Side-chain swaps in an antibody against an actinomycete carrier domain

A serine at the start of a helix, with an aspartate beside it and nonpolar side chains nearby, marked the site on the target, a carrier domain-containing protein from Actinomycetes. The binder was an antibody Fv. All structures and binding effects described here were computed, not measured.

Target sequence: MTMNGSQQVGTDVTATMIAALAQLLNRDAATIDANSRLFEDLGIDSTGVLELLMQLEAELDVEFDAETLEPNDFETVGALAAYVAKEAAA

Starting design: VH: QVQLQESGPGLVKPSETLSLTCTVSGGSISRDENTWIRQPPGKGLEWIGYIFLGGYTIYNPSLKSRVTISVDTSKSQFSLKLSSVTAADTAVYYCATVIFERGSGGQPIVVWGHGTTVTVSS VL: DIQMTQSPSSVSASVGDRVTITCRASQGNPNSSAWYQQKPGKAPKLLIYAADILQSGVPSRFSGSGSGTDFTLTISSLQPEDFATYYCQQDSSTGITFGQGTKVEIK

Numbering runs sequentially along each chain and follows no antibody scheme. Binder residues carry the label VH or VL, and unlabelled residues belong to the target.

Round 1. VH Tyr56Val replaced a ring that lay against the target's Phe39, Pro71 and Phe74. Should this swap be made, the prediction ran, recognition would continue about unaltered. Valine kept both phenylalanines and lost Pro71, suggesting that the ring was dispensable. The starting design remained the running best.

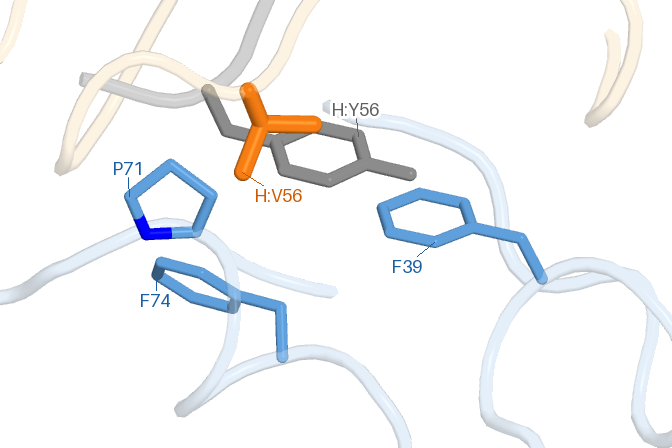
VH Tyr56Val, with the old side chain gray, the new one orange, and target Phe39, Pro71 and Phe74 blue. These views use one predicted model apiece and draw its polar contacts as dashes; the text follows the consensus of the predictions, so the two can differ.

Round 2. VH Ile58Thr changed a residue that only grazed Phe39. Following this swap, the antibody was predicted to bind about as strongly as before, and isoleucine stayed. Threonine made no lasting contact and VH Tyr56 lost Pro71, so both contacts appeared to contribute little.

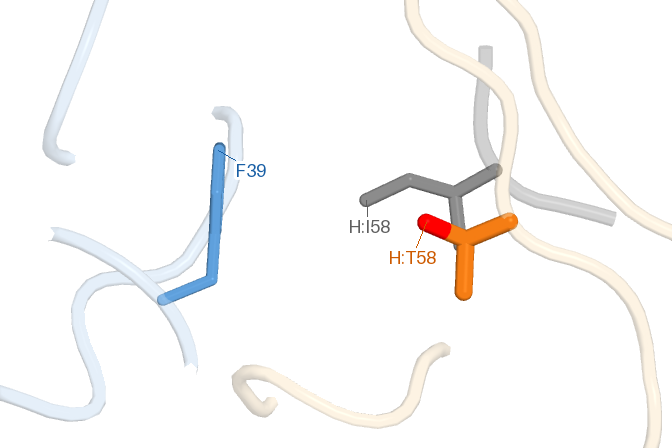
VH Ile58Thr beside target Phe39.

Round 3. VH Tyr56Leu again replaced the ring touching Phe39, Pro71 and Phe74. Provided leucine was present, the modelled hold tightened, and this design became the running best. Leucine kept both phenylalanines, VL Asp91 gained a hydrogen bond to Ser46, and VH Phe52 lost Leu50. Since valine had reached the same partners, the longer leucine perhaps fitted them more snugly.

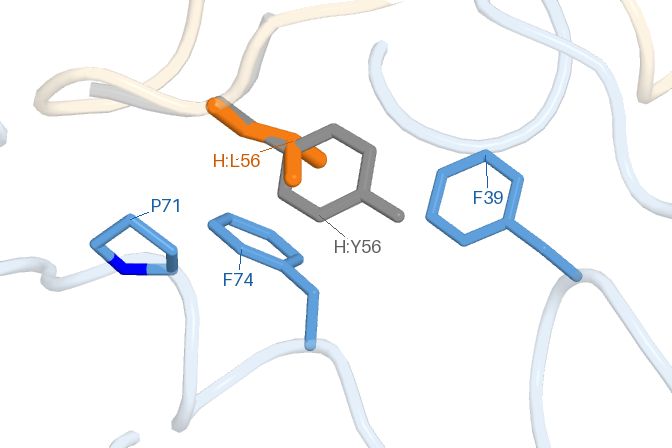
VH Tyr56Leu with target Phe39, Pro71 and Phe74.

Round 4. VH Phe52Tyr/Glu101Trp altered a ring resting on Ser46 and Val49 and a glutamate that brushed Met54. Should both be made, recognition was expected to deteriorate sharply, and neither was kept. The complex could not be modelled reliably. Either the added hydroxyl or the bulky indole might have crowded the interface.

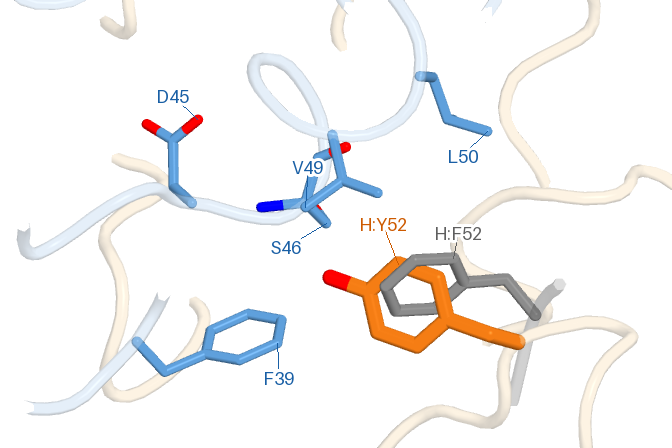
VH Phe52Tyr, laid onto the earlier pose, near target Phe39, Ser46, Val49 and Leu50.

Round 5. VH Phe100Glu/VL Ser92Leu changed a ring covering Thr47, Leu50 and Met54 and a serine at the edge of Asp45. Following these swaps, predicted binding was far weaker, and both were dropped. No dependable pose emerged. A charge against a largely nonpolar helix face was a plausible cause, although the swaps were not separated.

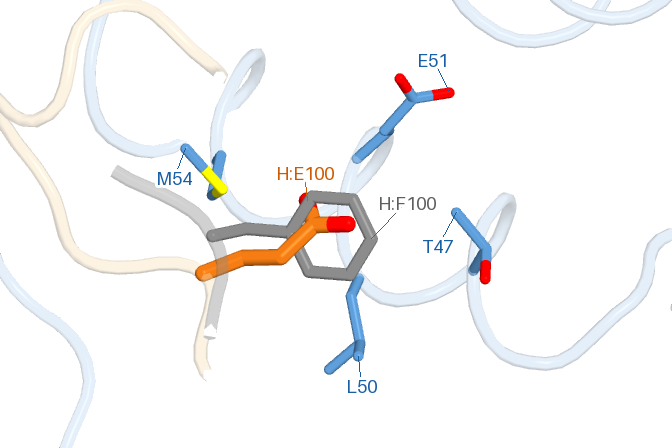
VH Phe100Glu with target Thr47, Leu50, Glu51 and Met54.

Round 6. VH Phe52Leu/Leu53Met replaced the ring on Ser46 and Val49 and a leucine touching the target's Leu50, Leu53, Leu69 and Phe74. With both present, the computed hold tightened, giving a new running best. VH Leu52 retained Ser46, while VH Met53 lay along Phe64, Ala66 and Leu69. VH Thr73 gained a hydrogen bond to Glu67, and VH Tyr50 lost one to Ser46. Flexible methionine may have suited the target's loop, but neither swap could be credited alone.

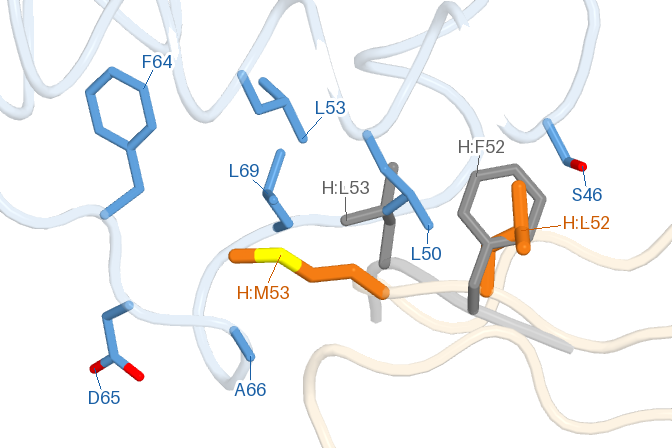
VH Phe52Leu/Leu53Met with target Ser46, Leu50, Phe64, Ala66 and Leu69.

Round 7. VH Leu56Val/VL Ser93Leu changed a leucine on Phe39 and Phe74 and a serine on Phe39 and Gly43. Were both made, recognition was predicted to deteriorate greatly, so they were discarded. The binder could not be placed with confidence. Rounds 1 and 3 implied some cost from valine, and leucine may have lacked room beside Gly43.

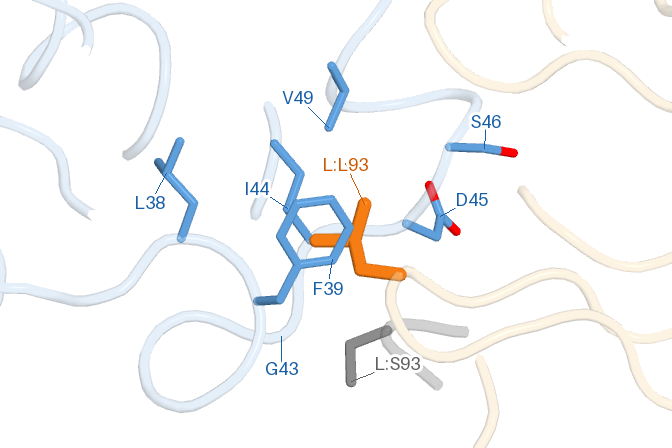
VL Ser93Leu, laid onto the earlier pose, near target Phe39, Gly43, Ile44 and Asp45.

Round 8. VL Asp91Asn replaced a carboxylate that hydrogen-bonded to Ser46 but sat against the similarly charged Asp45. Following this swap, the antibody was predicted to bind more strongly and became the running best. Asparagine preserved both contacts, although VL Ser32 lost its hydrogen bond to Asp45. Removing charge repulsion while keeping the shape probably explained the gain.

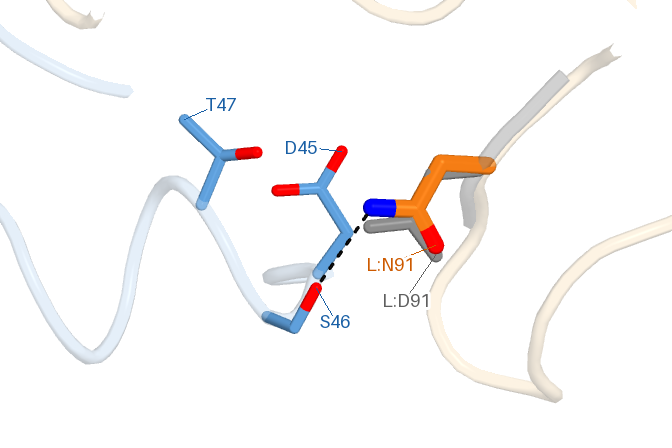
VL Asp91Asn with target Asp45, Ser46 and Thr47.

Round 9. VH Glu33Gln/Gly103His altered a hydrogen-bond partner of Ser46 and a glycine with no regular target contact. With the pair present, the modelled hold stayed about the same, and neither was adopted. Glutamine kept the bond and histidine found no partner, suggesting that this bond did not require a charge.

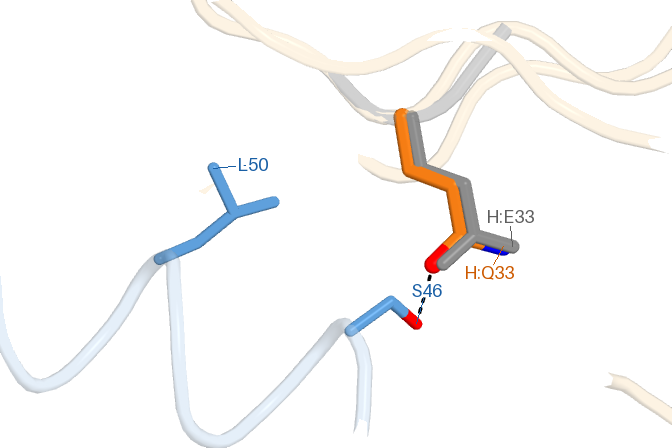
VH Glu33Gln with target Ser46 and Leu50.

Round 10. VH Gly55Trp/VL Asn91His changed a glycine skimming Pro71 and the asparagine touching Asp45 and Ser46. Should both be made, recognition was expected to deteriorate severely, and the running best stood. Tryptophan reached Glu70, Pro71 and Phe74, while histidine hydrogen-bonded to Asp45 and Ser46 and touched Thr47. However, VH Met53 lost Phe64 and Ala66, and VH Leu56 lost Phe74. The added bulk may have displaced more useful packing.

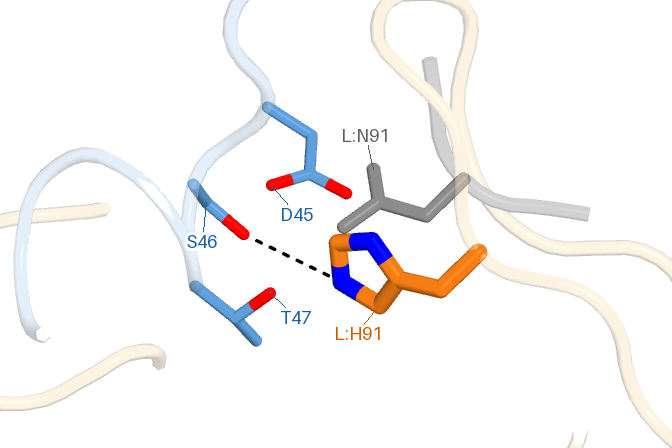
VL Asn91His with target Asp45, Ser46 and Thr47.

Round 11. VH Met53Phe replaced the side chain lying along Phe64, Ala66 and Leu69. Following this swap, predicted binding was weaker, and methionine stayed. Phenylalanine kept those partners and added the target's Leu53 and Asp65, so the contacts did not explain the decline.

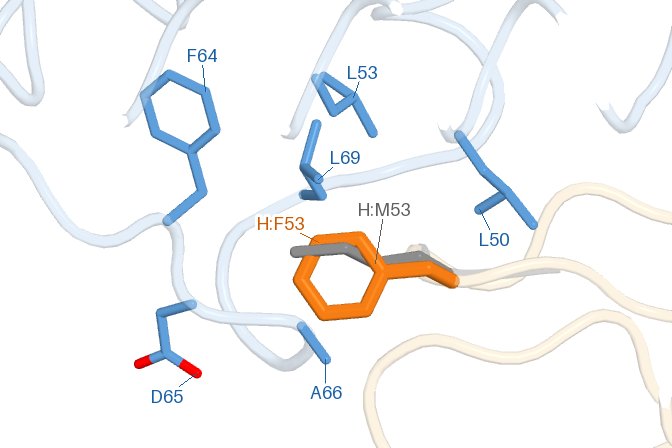
VH Met53Phe with target Leu53, Phe64, Asp65, Ala66 and Leu69.

Round 12. VH Gly54Arg/VL Asn91Lys changed a glycine lightly touching the stretch from Ala66 to Phe74 and the asparagine on Asp45 and Ser46. Provided both were present, the computed hold loosened, and they were set aside. Arginine formed a salt bridge with Glu70 and bonded to the Glu67 backbone, while lysine hydrogen-bonded to Ser46 and Thr47. VH Met53 again lost Phe64 and Ala66, which may have outweighed the polar gains.

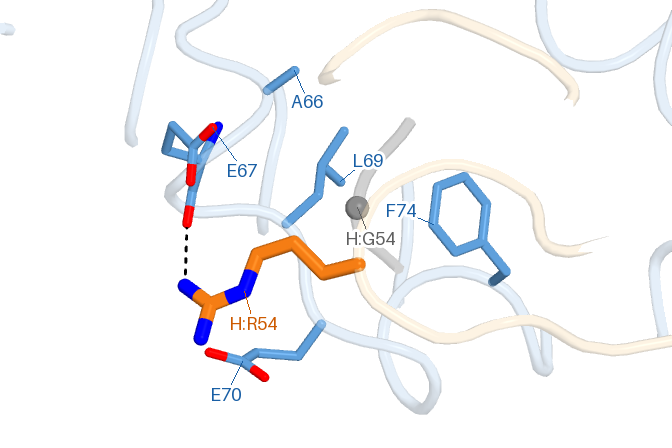
VH Gly54Arg with target Ala66, Glu67, Leu69, Glu70 and Phe74.

Round 13. VH Leu52Asn replaced a leucine that rested on Ser46 and Val49 in the running best. Were this swap made, recognition was predicted to deteriorate steeply, so leucine remained. No trustworthy pose was obtained. Because the two residues are similar in size, the position probably needed a nonpolar side chain.

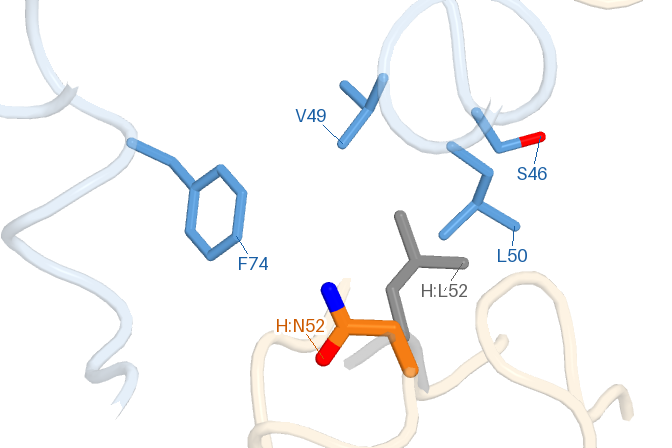
VH Leu52Asn, laid onto the earlier pose, near target Ser46, Val49, Leu50 and Phe74.

Round 14. VL Ser93Phe enlarged the serine against Phe39 and Gly43. Following this swap, the antibody was expected to bind far more weakly, and serine stayed. Phenylalanine met the same partners and hydrogen bonds appeared elsewhere, so the contacts gave no explanation. Taken with round 7, the result suggested a preference for a small residue here.

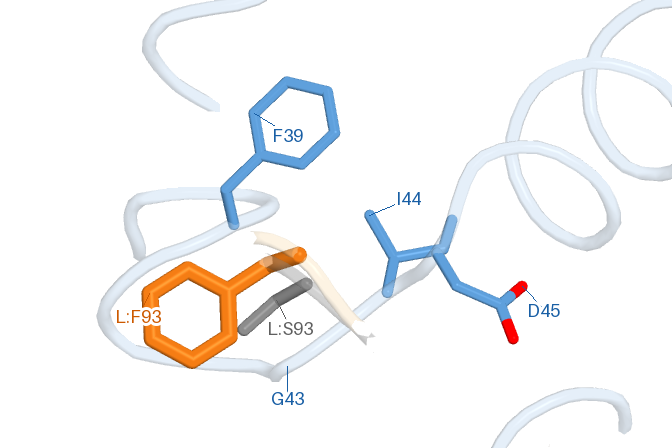
VL Ser93Phe with target Phe39, Gly43, Ile44 and Asp45.

Round 15. VH Phe100Ser/VL Asn91His replaced the ring on Thr47, Leu50 and Met54 and the amide on Asp45 and Ser46. With both present, the modelled hold loosened greatly, and neither was retained. The binding geometry was uncertain. Loss of the ring echoed round 5 and the histidine echoed round 10, so either could have been responsible.

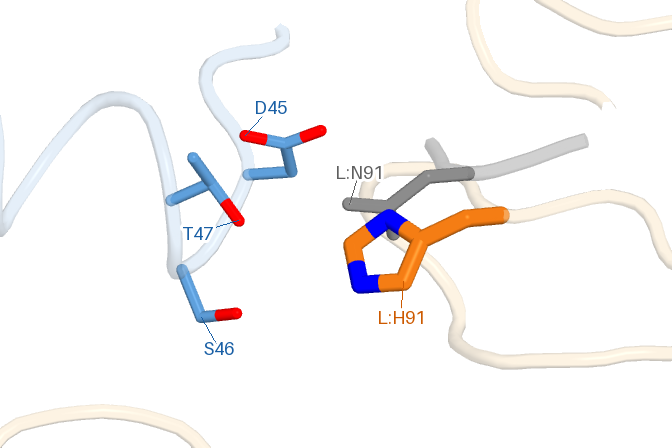
VL Asn91His beside target Asp45, Ser46 and Thr47.

Round 16. VH Ile58Leu changed an isoleucine that now lay against Phe39. Should this swap be made, predicted recognition would continue essentially unaltered, and the running best stood. Leucine made no persistent contact, which suggested, as in round 2, a peripheral position.

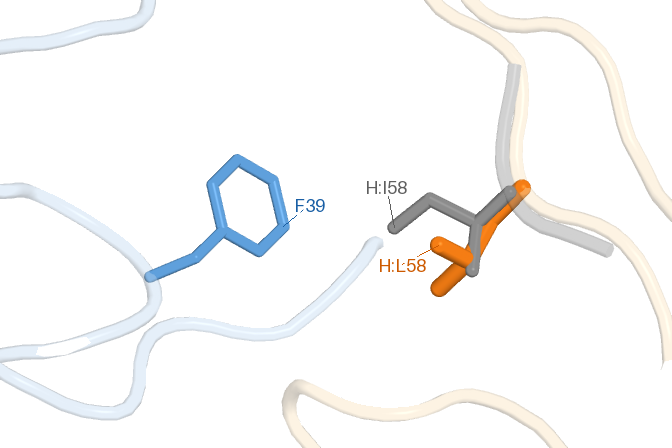
VH Ile58Leu beside target Phe39.

Round 17. VH Tyr50Trp/Ile58Leu altered a tyrosine touching Ser46 and the isoleucine on Phe39. Following these swaps, the antibody was predicted to bind more strongly, and both entered the running best. Tryptophan spanned Phe39 and Ser46, VH Leu58 had no steady partner, and VH Met53 added Asp65. Since VH Ile58Leu alone had been neutral, the broader indole ring probably supplied the gain.

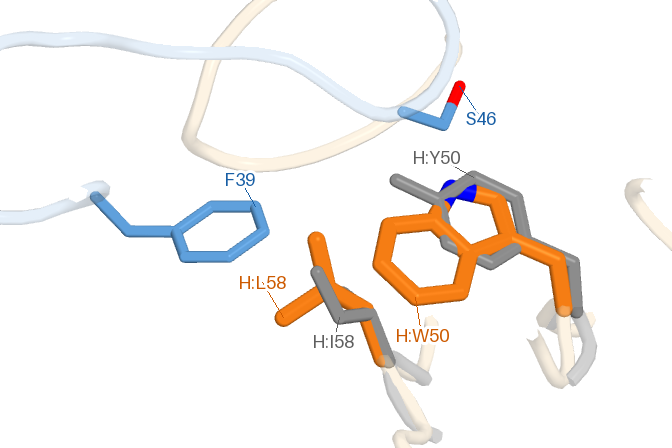
VH Tyr50Trp/Ile58Leu with target Phe39 and Ser46.

The design from round 17 was the best overall and was predicted to bind far better than the start. It carried VH Tyr50Trp/Phe52Leu/Leu53Met/Tyr56Leu/Ile58Leu and VL Asp91Asn.

Final design: VH: QVQLQESGPGLVKPSETLSLTCTVSGGSISRDENTWIRQPPGKGLEWIGWILMGGLTLYNPSLKSRVTISVDTSKSQFSLKLSSVTAADTAVYYCATVIFERGSGGQPIVVWGHGTTVTVSS VL: DIQMTQSPSSVSASVGDRVTITCRASQGNPNSSAWYQQKPGKAPKLLIYAADILQSGVPSRFSGSGSGTDFTLTISSLQPEDFATYYCQQNSSTGITFGQGTKVEIK

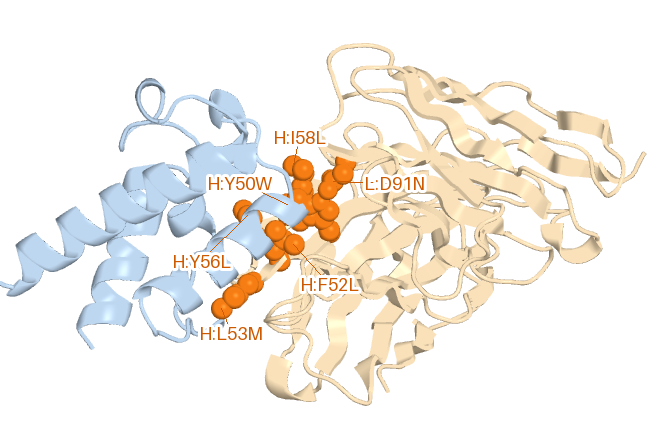
The whole final complex, with the target pale blue, the binder pale orange, and side chains that differ from the start as orange spheres.

For this target, the predictions favored nonpolar packing around a polar center at Asp45 and Ser46. The packing came from a broad aromatic, VH Trp50, over Phe39 and Ser46; aliphatic VH Leu52 beside Ser46 and Val49; flexible VH Met53 along the loop from Phe64 to Leu69; and VH Leu56 against Phe39 and Phe74. VH Phe100 covered the helix face at Leu50 and Met54, although it was only ever replaced in paired swaps. At the center, the predictions favored neutral VL Asn91 beside Asp45, a hydrogen-bond partner for Ser46 at VH position 33, and small VL Ser93 against Gly43. VH Arg31 formed a salt bridge with Glu57 but was never varied, while VH position 58 tolerated change.

The predictions disfavored a negative charge beside Asp45, a polar residue at VH position 52, and a bulky ring at VH position 53 or VL position 93. They also disfavored pairs that removed VH Phe100, or that enlarged VH Gly54 or VH Gly55 together with VL Asn91, even though those larger side chains made new contacts.